Mutating a nanobody against an EthD domain protein

A glycine on one of the target's helices is the most distinctive residue of this site: with no side chain, it leaves the backbone open to an approaching binder. The target is an EthD domain-containing protein from Solirubrobacterales, and the binder is a nanobody. Nothing here is measured in a laboratory; both structures and outcomes are computed predictions.

Target sequence: MGTRKLYLVFSKPPDRVSDDEYQRWYDVHARENIQSPGFVSARRFAITPSRGDDAPLSHLALYEYEDEQQVWRDDLDRRIGLGMIQLPEWFREITFQSWDCSALSDRIDP

Starting nanobody: QVQLQESGGGLVQPGGSLRLSCAASGSTSEHNLMGWYRQTPGNQRELVATIFYTGKTFYADSLKGRFTISRENAENTVYLQMNSLKPEDTAIYYCKYAILGFREIAYEYWGQGTQVTVSS

The predicted pose of the binder on its target:
């Protein structure tokens, strides 16, 4: 079993994009992203504040992968360099923030 | 704003070689993709080759082995070495400069084009 890693992508769509349109696009987008080598799974989450704080980014795409991060980044570069990426015109208006995470422990069960 | 200055085109006999250059100036970014596309009259602009700021390269399948893309990051300049030229390589060659965003091209700029003519 390879070392499990996470790539967390937080986002907020522009106000002019409906929840339905954003969700339909993102479901396809996430499915396309995990076709790159190394990815194990993707799951999307809605973010809500838990203690009255603002949640400036309302969506999370959680990607699970194995192998070196460079493996899937190389494939993304290939797709960009060959002009294979199709994005909606409002893509540039999405606010993104992302982190790469490595496990500090084995999984902890109850 | 990014401005692109292309050079190096011209007339050449079949089997000959040319080297195209394109220098980017203005509001450039370290995280960029540069490349070359070409267009013949009545046809869509087609990808020839691209190169990332990291030096990583990509080529159209039909052109592998004859064309080599390279760059000089200190001068924001991209080069296309074209060898074994054929009449079908006759086209206007356009330089592209793309500023990379999160997971896409954020902005792109095009040169005015330089003519390459391959004929006896």

Numbering runs sequentially along each chain, with no antibody scheme. The glycine is target Gly81, and the binder's CDR2 loop surrounds it with Thr50, Phe52 and Phe58. CDR3 reaches toward the target's Leu87, Phe91 and Phe96. Every mutation is in the binder, and each variant is built from and compared with the incumbent, the best design so far.

Thr50 to Arg and Tyr59 to His, both in CDR2, give a variant whose predicted binding is far weaker than the starting design's. Thr50 hydrogen-bonds to the backbone of target Gly81, while Tyr59 only grazes target Leu82. The variant has no reliable pose, so its contacts are unknown. A long arginine may not fit where threonine approaches the backbone so closely, but the two mutations cannot be separated.

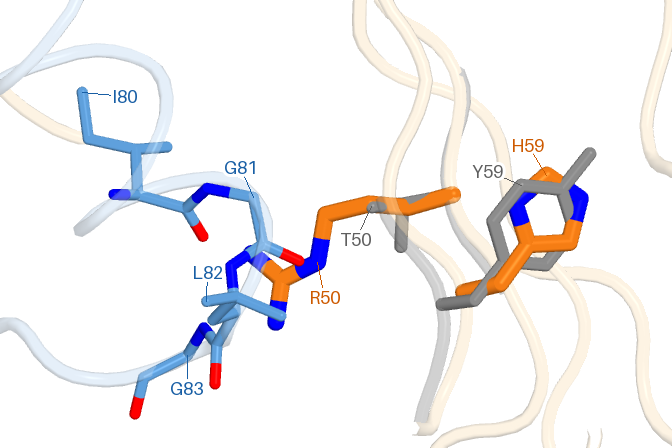
Thr50 to Arg and Tyr59 to His, laid onto the earlier pose near target Gly81 and Leu82, with old side chains gray, new ones orange and target residues blue. Throughout, dashed lines are the polar contacts of just the one model drawn; a bond that most other predictions lack is treated as absent in the text.

With Gly101 to Ile in CDR3, the interface is predicted to bind better. Glycine makes no steady contact, and isoleucine merely brushes target Phe91, but binder Ala106 now packs against target Arg92. A branched residue allows fewer backbone conformations than glycine, so the benefit may come from shaping the loop. This variant becomes the incumbent.

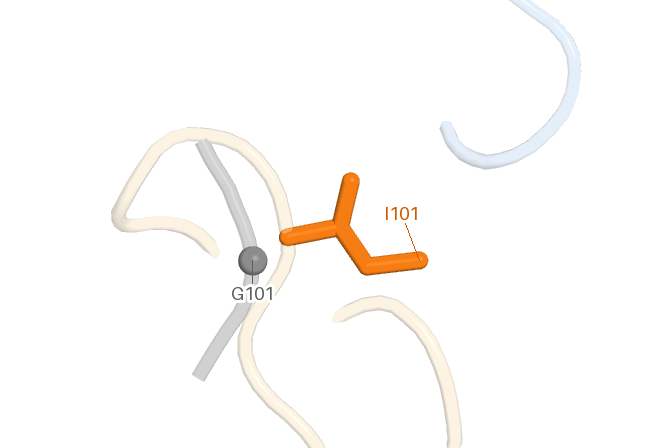
Gly101 to Ile, with no target residue close enough to be drawn.

Once Tyr107 is changed to His in CDR3, binding is expected to decrease. Both rings lie against target Arg92, yet binder Ala106 loses a backbone hydrogen bond to that arginine and binder Glu104 leaves target Leu87. The larger tyrosine may help hold the neighboring loop in place.

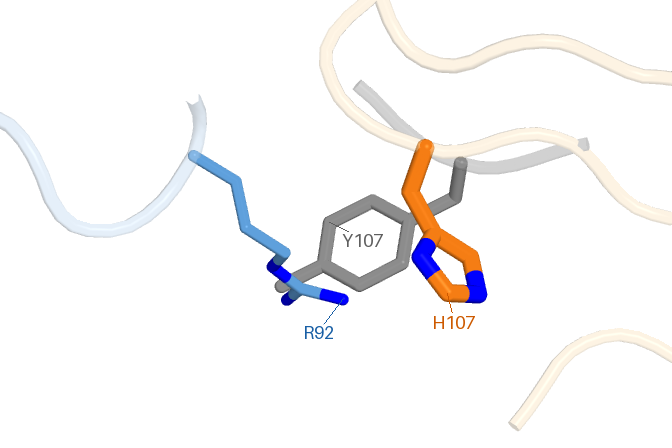
Tyr107 to His beside target Arg92.

For Lys56 to Arg with Phe58 to Ala, both in CDR2, modelled binding is much weaker than the incumbent's. Lysine forms salt bridges with target Asp74 and Asp77; arginine touches both but bridges only to Asp74. Alanine keeps the phenylalanine's contacts with target Gly81 and Leu82 but cannot reach Asp77 or Arg78. Poorer charge pairing and lost packing could both contribute.

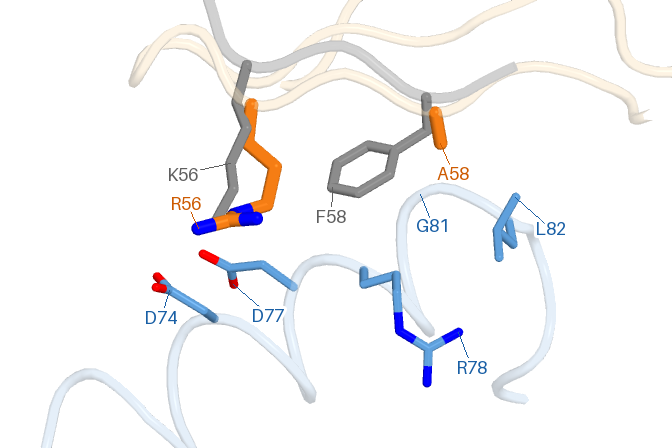
Lys56 to Arg and Phe58 to Ala, with target Asp74, Asp77, Arg78, Gly81 and Leu82.

The variant carrying Arg103 to His in CDR3 is predicted to bind worse. Arginine sits near the like charge of target Arg73, whereas histidine packs against it and forms a hydrogen bond. That looks like a local improvement, but binder Ala106 loses both its packing and its hydrogen bond with target Arg92. The cost elsewhere in the loop may outweigh the relief of repulsion.

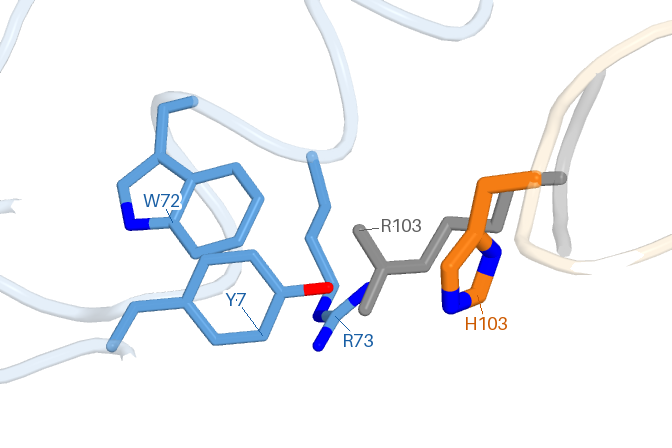
Arg103 to His near target Tyr7, Trp72 and Arg73.

After Phe102 to Gln and Ile105 to Tyr in CDR3, binding is expected to fall. Phe102 rests on the target's strand residues Val9, Phe96 and Ser98; glutamine keeps Phe96 and hydrogen-bonds to target Tyr7 and Ser98. Tyrosine retains the isoleucine's packing on target Ile80 and adds a hydrogen bond to its backbone, while binder Ala106 loses its bond to target Arg92. New hydrogen bonds need not pay, since polar groups give up water to form them.

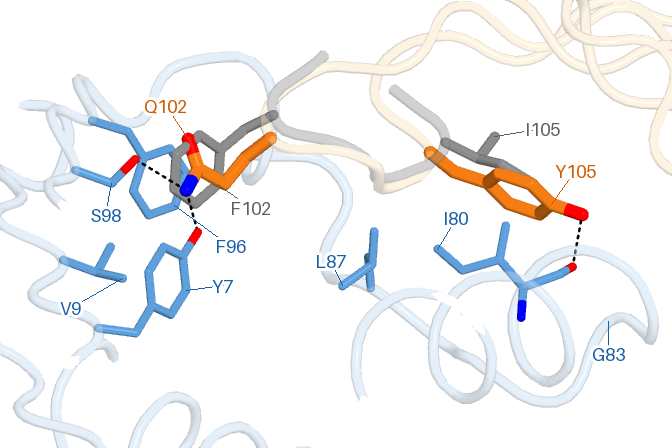
Phe102 to Gln and Ile105 to Tyr, with target residues including Tyr7, Ile80, Phe96 and Ser98.

With Phe52 to Thr and Phe58 to Ala in CDR2, predicted binding is far below the incumbent's. Together the original rings cover the target helix at Asp77, Arg78, Ile80, Gly81 and Leu82. With both gone, no dependable pose emerges. Small side chains probably cannot supply the broad surface that this glycine-bearing stretch accommodates.

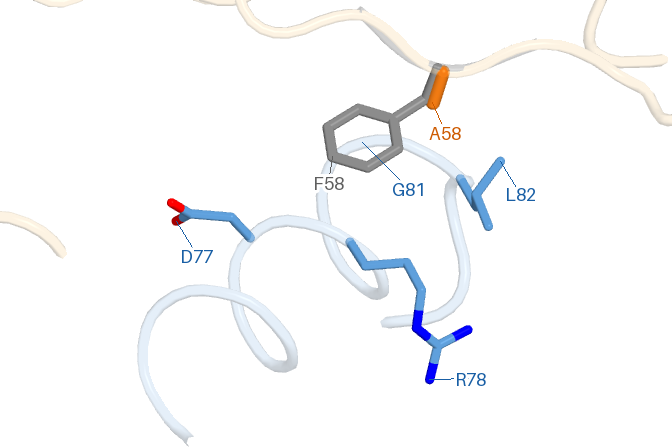
Phe58 to Ala, laid onto the earlier pose beside target Asp77, Arg78, Gly81 and Leu82.

For Ile105 to Pro in CDR3, the modelled interface binds better. Proline keeps the contact with target Ile80 and adds Leu87, and binder Ala106 gains packing on target Phe91. Its nonpolar ring restricts the backbone, which may settle the loop against this hydrophobic patch. The variant becomes the incumbent, carrying Ile101 and Pro105.

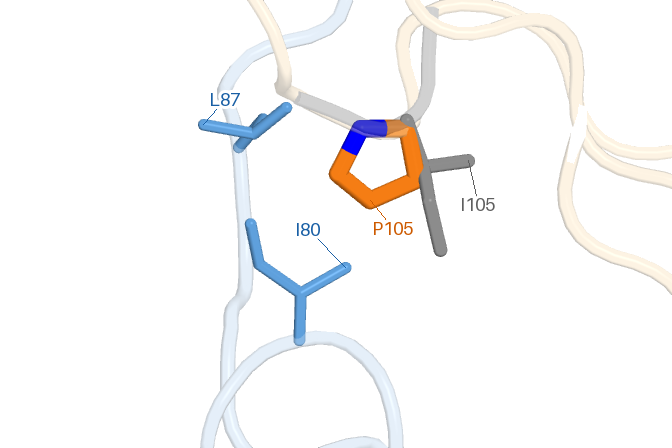
Ile105 to Pro against target Ile80 and Leu87.

When Phe102 to Tyr is paired with Pro105 to Glu in CDR3, binding is expected to drop sharply. Tyrosine loses target Val9, still packs on Phe96 and Ser98, reaches Gln97, and hydrogen-bonds to the backbone of Phe96 and Gln97. Glutamate keeps target Ile80 but loses Leu87. Replacing a rigid ring with a flexible acid beside nonpolar residues is a plausible cost, though the tyrosine may share responsibility.

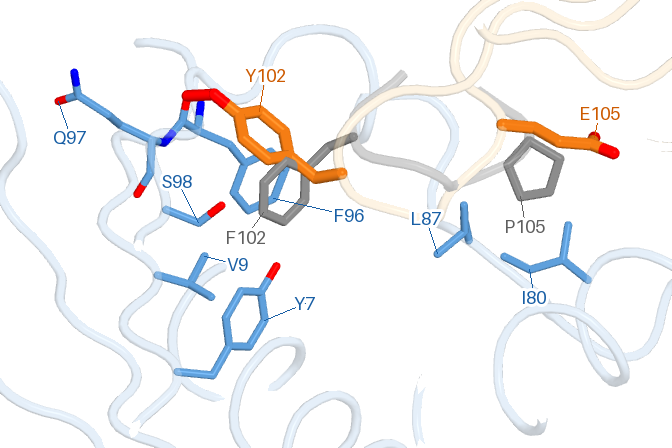
Phe102 to Tyr and Pro105 to Glu, with target residues including Ile80, Leu87, Phe96 and Gln97.

The variant with Glu104 to Ile and Tyr107 to Asp in CDR3 has weaker predicted binding than the incumbent. Isoleucine touches the same target residues as glutamate, Leu87 and Phe91. Aspartate stays against target Arg92 and adds a salt bridge, and binder Ile101 also reaches that arginine. However, binder Pro105 loses target Leu87 and binder Ala106 loses target Phe91, suggesting that sensible local chemistry comes with a poorer fit of the loop.

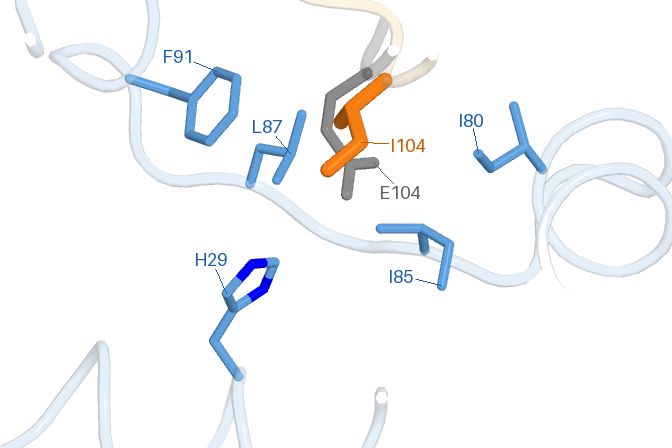
Glu104 to Ile among target His29, Ile80, Ile85, Leu87 and Phe91.

With Phe102 to Tyr and Tyr107 to His in CDR3, the interface is predicted to bind worse. Tyrosine packs on target Phe96 and bonds to its backbone but gives up Val9 and Ser98, while histidine stays against target Arg92. The histidine was already unfavorable alone, so this result says little about the tyrosine.

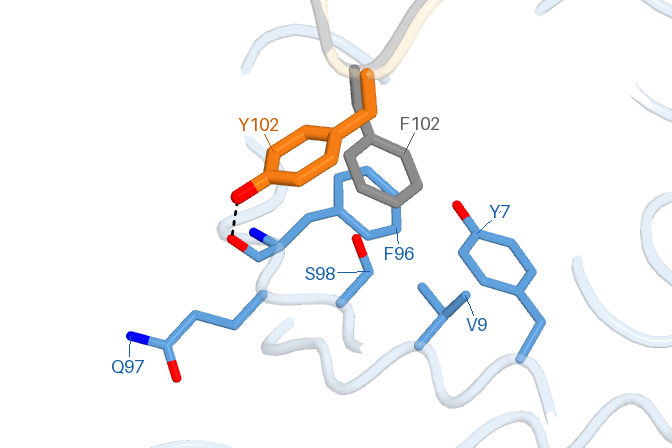
Phe102 to Tyr near target Tyr7, Val9, Phe96, Gln97 and Ser98.

Once Phe58 to Ala is made alone in CDR2, binding is expected to decrease. Alanine again keeps target Gly81 and Leu82 and loses Asp77 and Arg78, and binder Pro105 slips off target Leu87. This isolates a contribution from the ring, probably its reach along the helix. The loss is smaller than in either earlier pairing, hinting that the mutations at 52 and 56 carried costs too, although the incumbent has since changed.

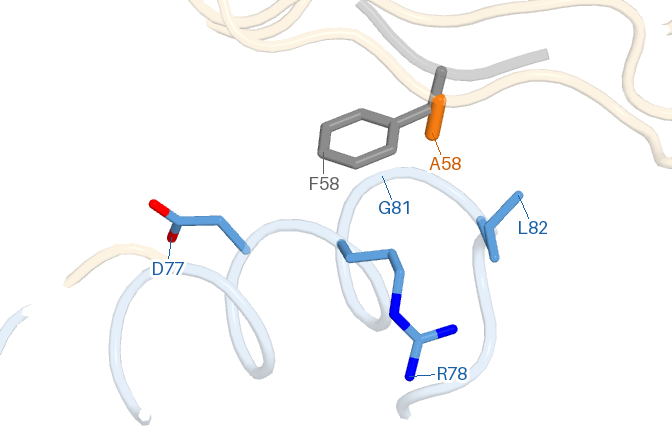
Phe58 to Ala beside target Asp77, Arg78, Gly81 and Leu82.

For Phe102 to Asn in CDR3, computed binding is on par with the incumbent's. Asparagine keeps target Phe96 and loses Val9 and Ser98, while binder Ile101 gains contact with Phe96. The ring appears dispensable, perhaps because its neighbor compensates. The incumbent stays.

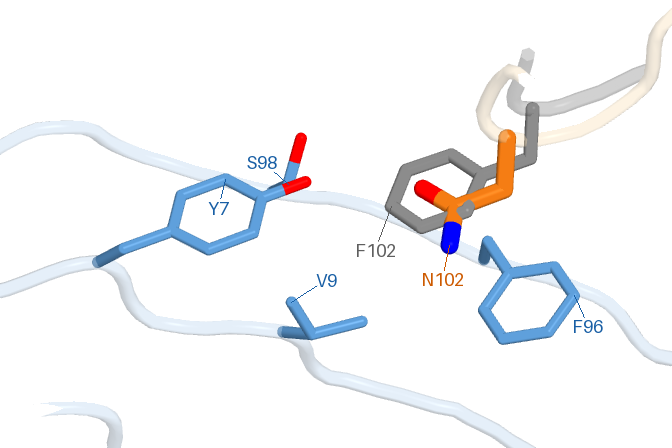
Phe102 to Asn near target Tyr7, Val9, Phe96 and Ser98.

With Phe102 to Asn and Glu104 to Phe in CDR3, the interface is predicted to bind better. Asparagine again touches only target Phe96. Where glutamate meets just Leu87 and Phe91, phenylalanine also reaches target His29, Leu76, Ile80 and Ile85, and binder Ile101 gains target Arg92 and Phe96. Since Asn102 alone is neutral, the gain most likely comes from an aromatic ring replacing a charge in this largely hydrophobic pocket. Both mutations pass into the new incumbent.

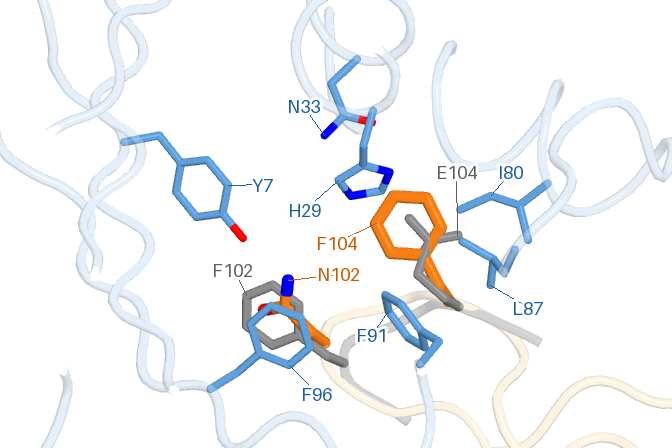
Phe102 to Asn and Glu104 to Phe, with target residues including His29, Ile80, Leu87, Phe91 and Phe96.

After Phe58 to Arg in CDR2 and Pro105 to Ile in CDR3, binding is expected to fall steeply. Arginine hydrogen-bonds to the backbone of target Asp74 and touches Arg78 and Leu82, but loses the ring's packing on Asp77 and Gly81. Isoleucine keeps target Ile80, while binder Ala106 loses target Phe91. The pair removes two features that single mutations have shown to be favorable, so both probably contribute.

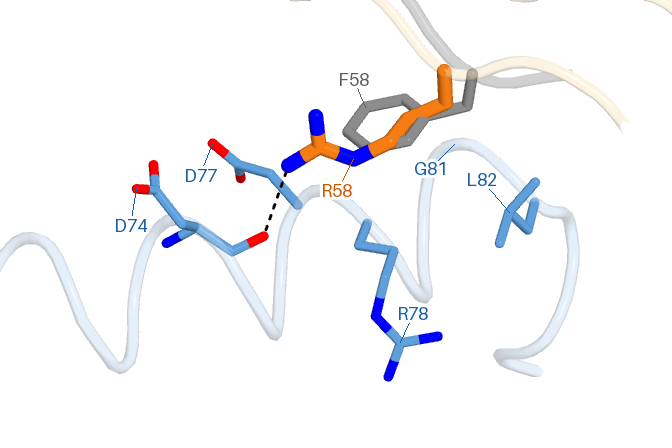
Phe58 to Arg with target Asp74, Asp77, Arg78, Gly81 and Leu82.

The variant with Phe52 to Leu in CDR2 and Phe104 to Trp in CDR3 has far weaker predicted binding. Leucine keeps target Asp77 but loses Ile80 and Gly81, although binder Leu33 now touches that glycine. Tryptophan stays in the pocket, gaining target Asn33 and losing Ile80, and binder Ile101 leaves target Arg92 and Phe96. Leucine may be too small, tryptophan too bulky, or both.

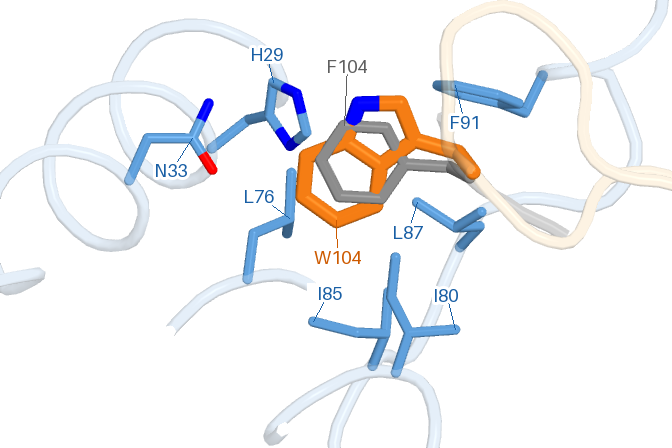
Phe104 to Trp among target His29, Asn33, Leu76, Ile80, Ile85, Leu87 and Phe91.

The best design overall carries Gly101 to Ile, Phe102 to Asn, Glu104 to Phe and Ile105 to Pro. Its modelled interface is confident, and it is predicted to bind far better than the start.

Final nanobody: QVQLQESGGGLVQPGGSLRLSCAASGSTSEHNLMGWYRQTPGNQRELVATIFYTGKTFYADSLKGRFTISRENAENTVYLQMNSLKPEDTAIYYCKYAILINRFPAYEYWGQGTQVTVSS

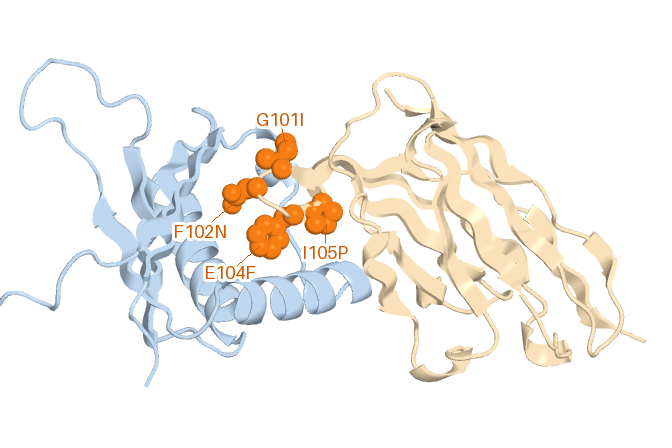
The final complex, with the target pale blue, the binder pale orange and the mutated side chains as orange spheres.

Against this target, the predictions favor a binder that covers the Gly81 helix and fills the neighboring hydrophobic pocket. In CDR2, they support Phe58 directly. They also favor keeping Phe52, Thr50 at the glycine's backbone and Lys56 beside target Asp74 and Asp77, though these were only changed in pairs.

In CDR3, they favor phenylalanine at 104 for the pocket around target Ile80, Leu87 and Phe91, with isoleucine at 101 and proline at 105, which probably shape the loop. Tyr107 suits target Arg92, and Arg103, which finally forms a salt bridge with target Asp77, is preferred to histidine. Position 102 tolerates asparagine. The predictions argue against shrinking the CDR2 rings, placing acids against the hydrophobic patch, and accepting a new hydrogen bond or salt bridge at the expense of the loop's packing.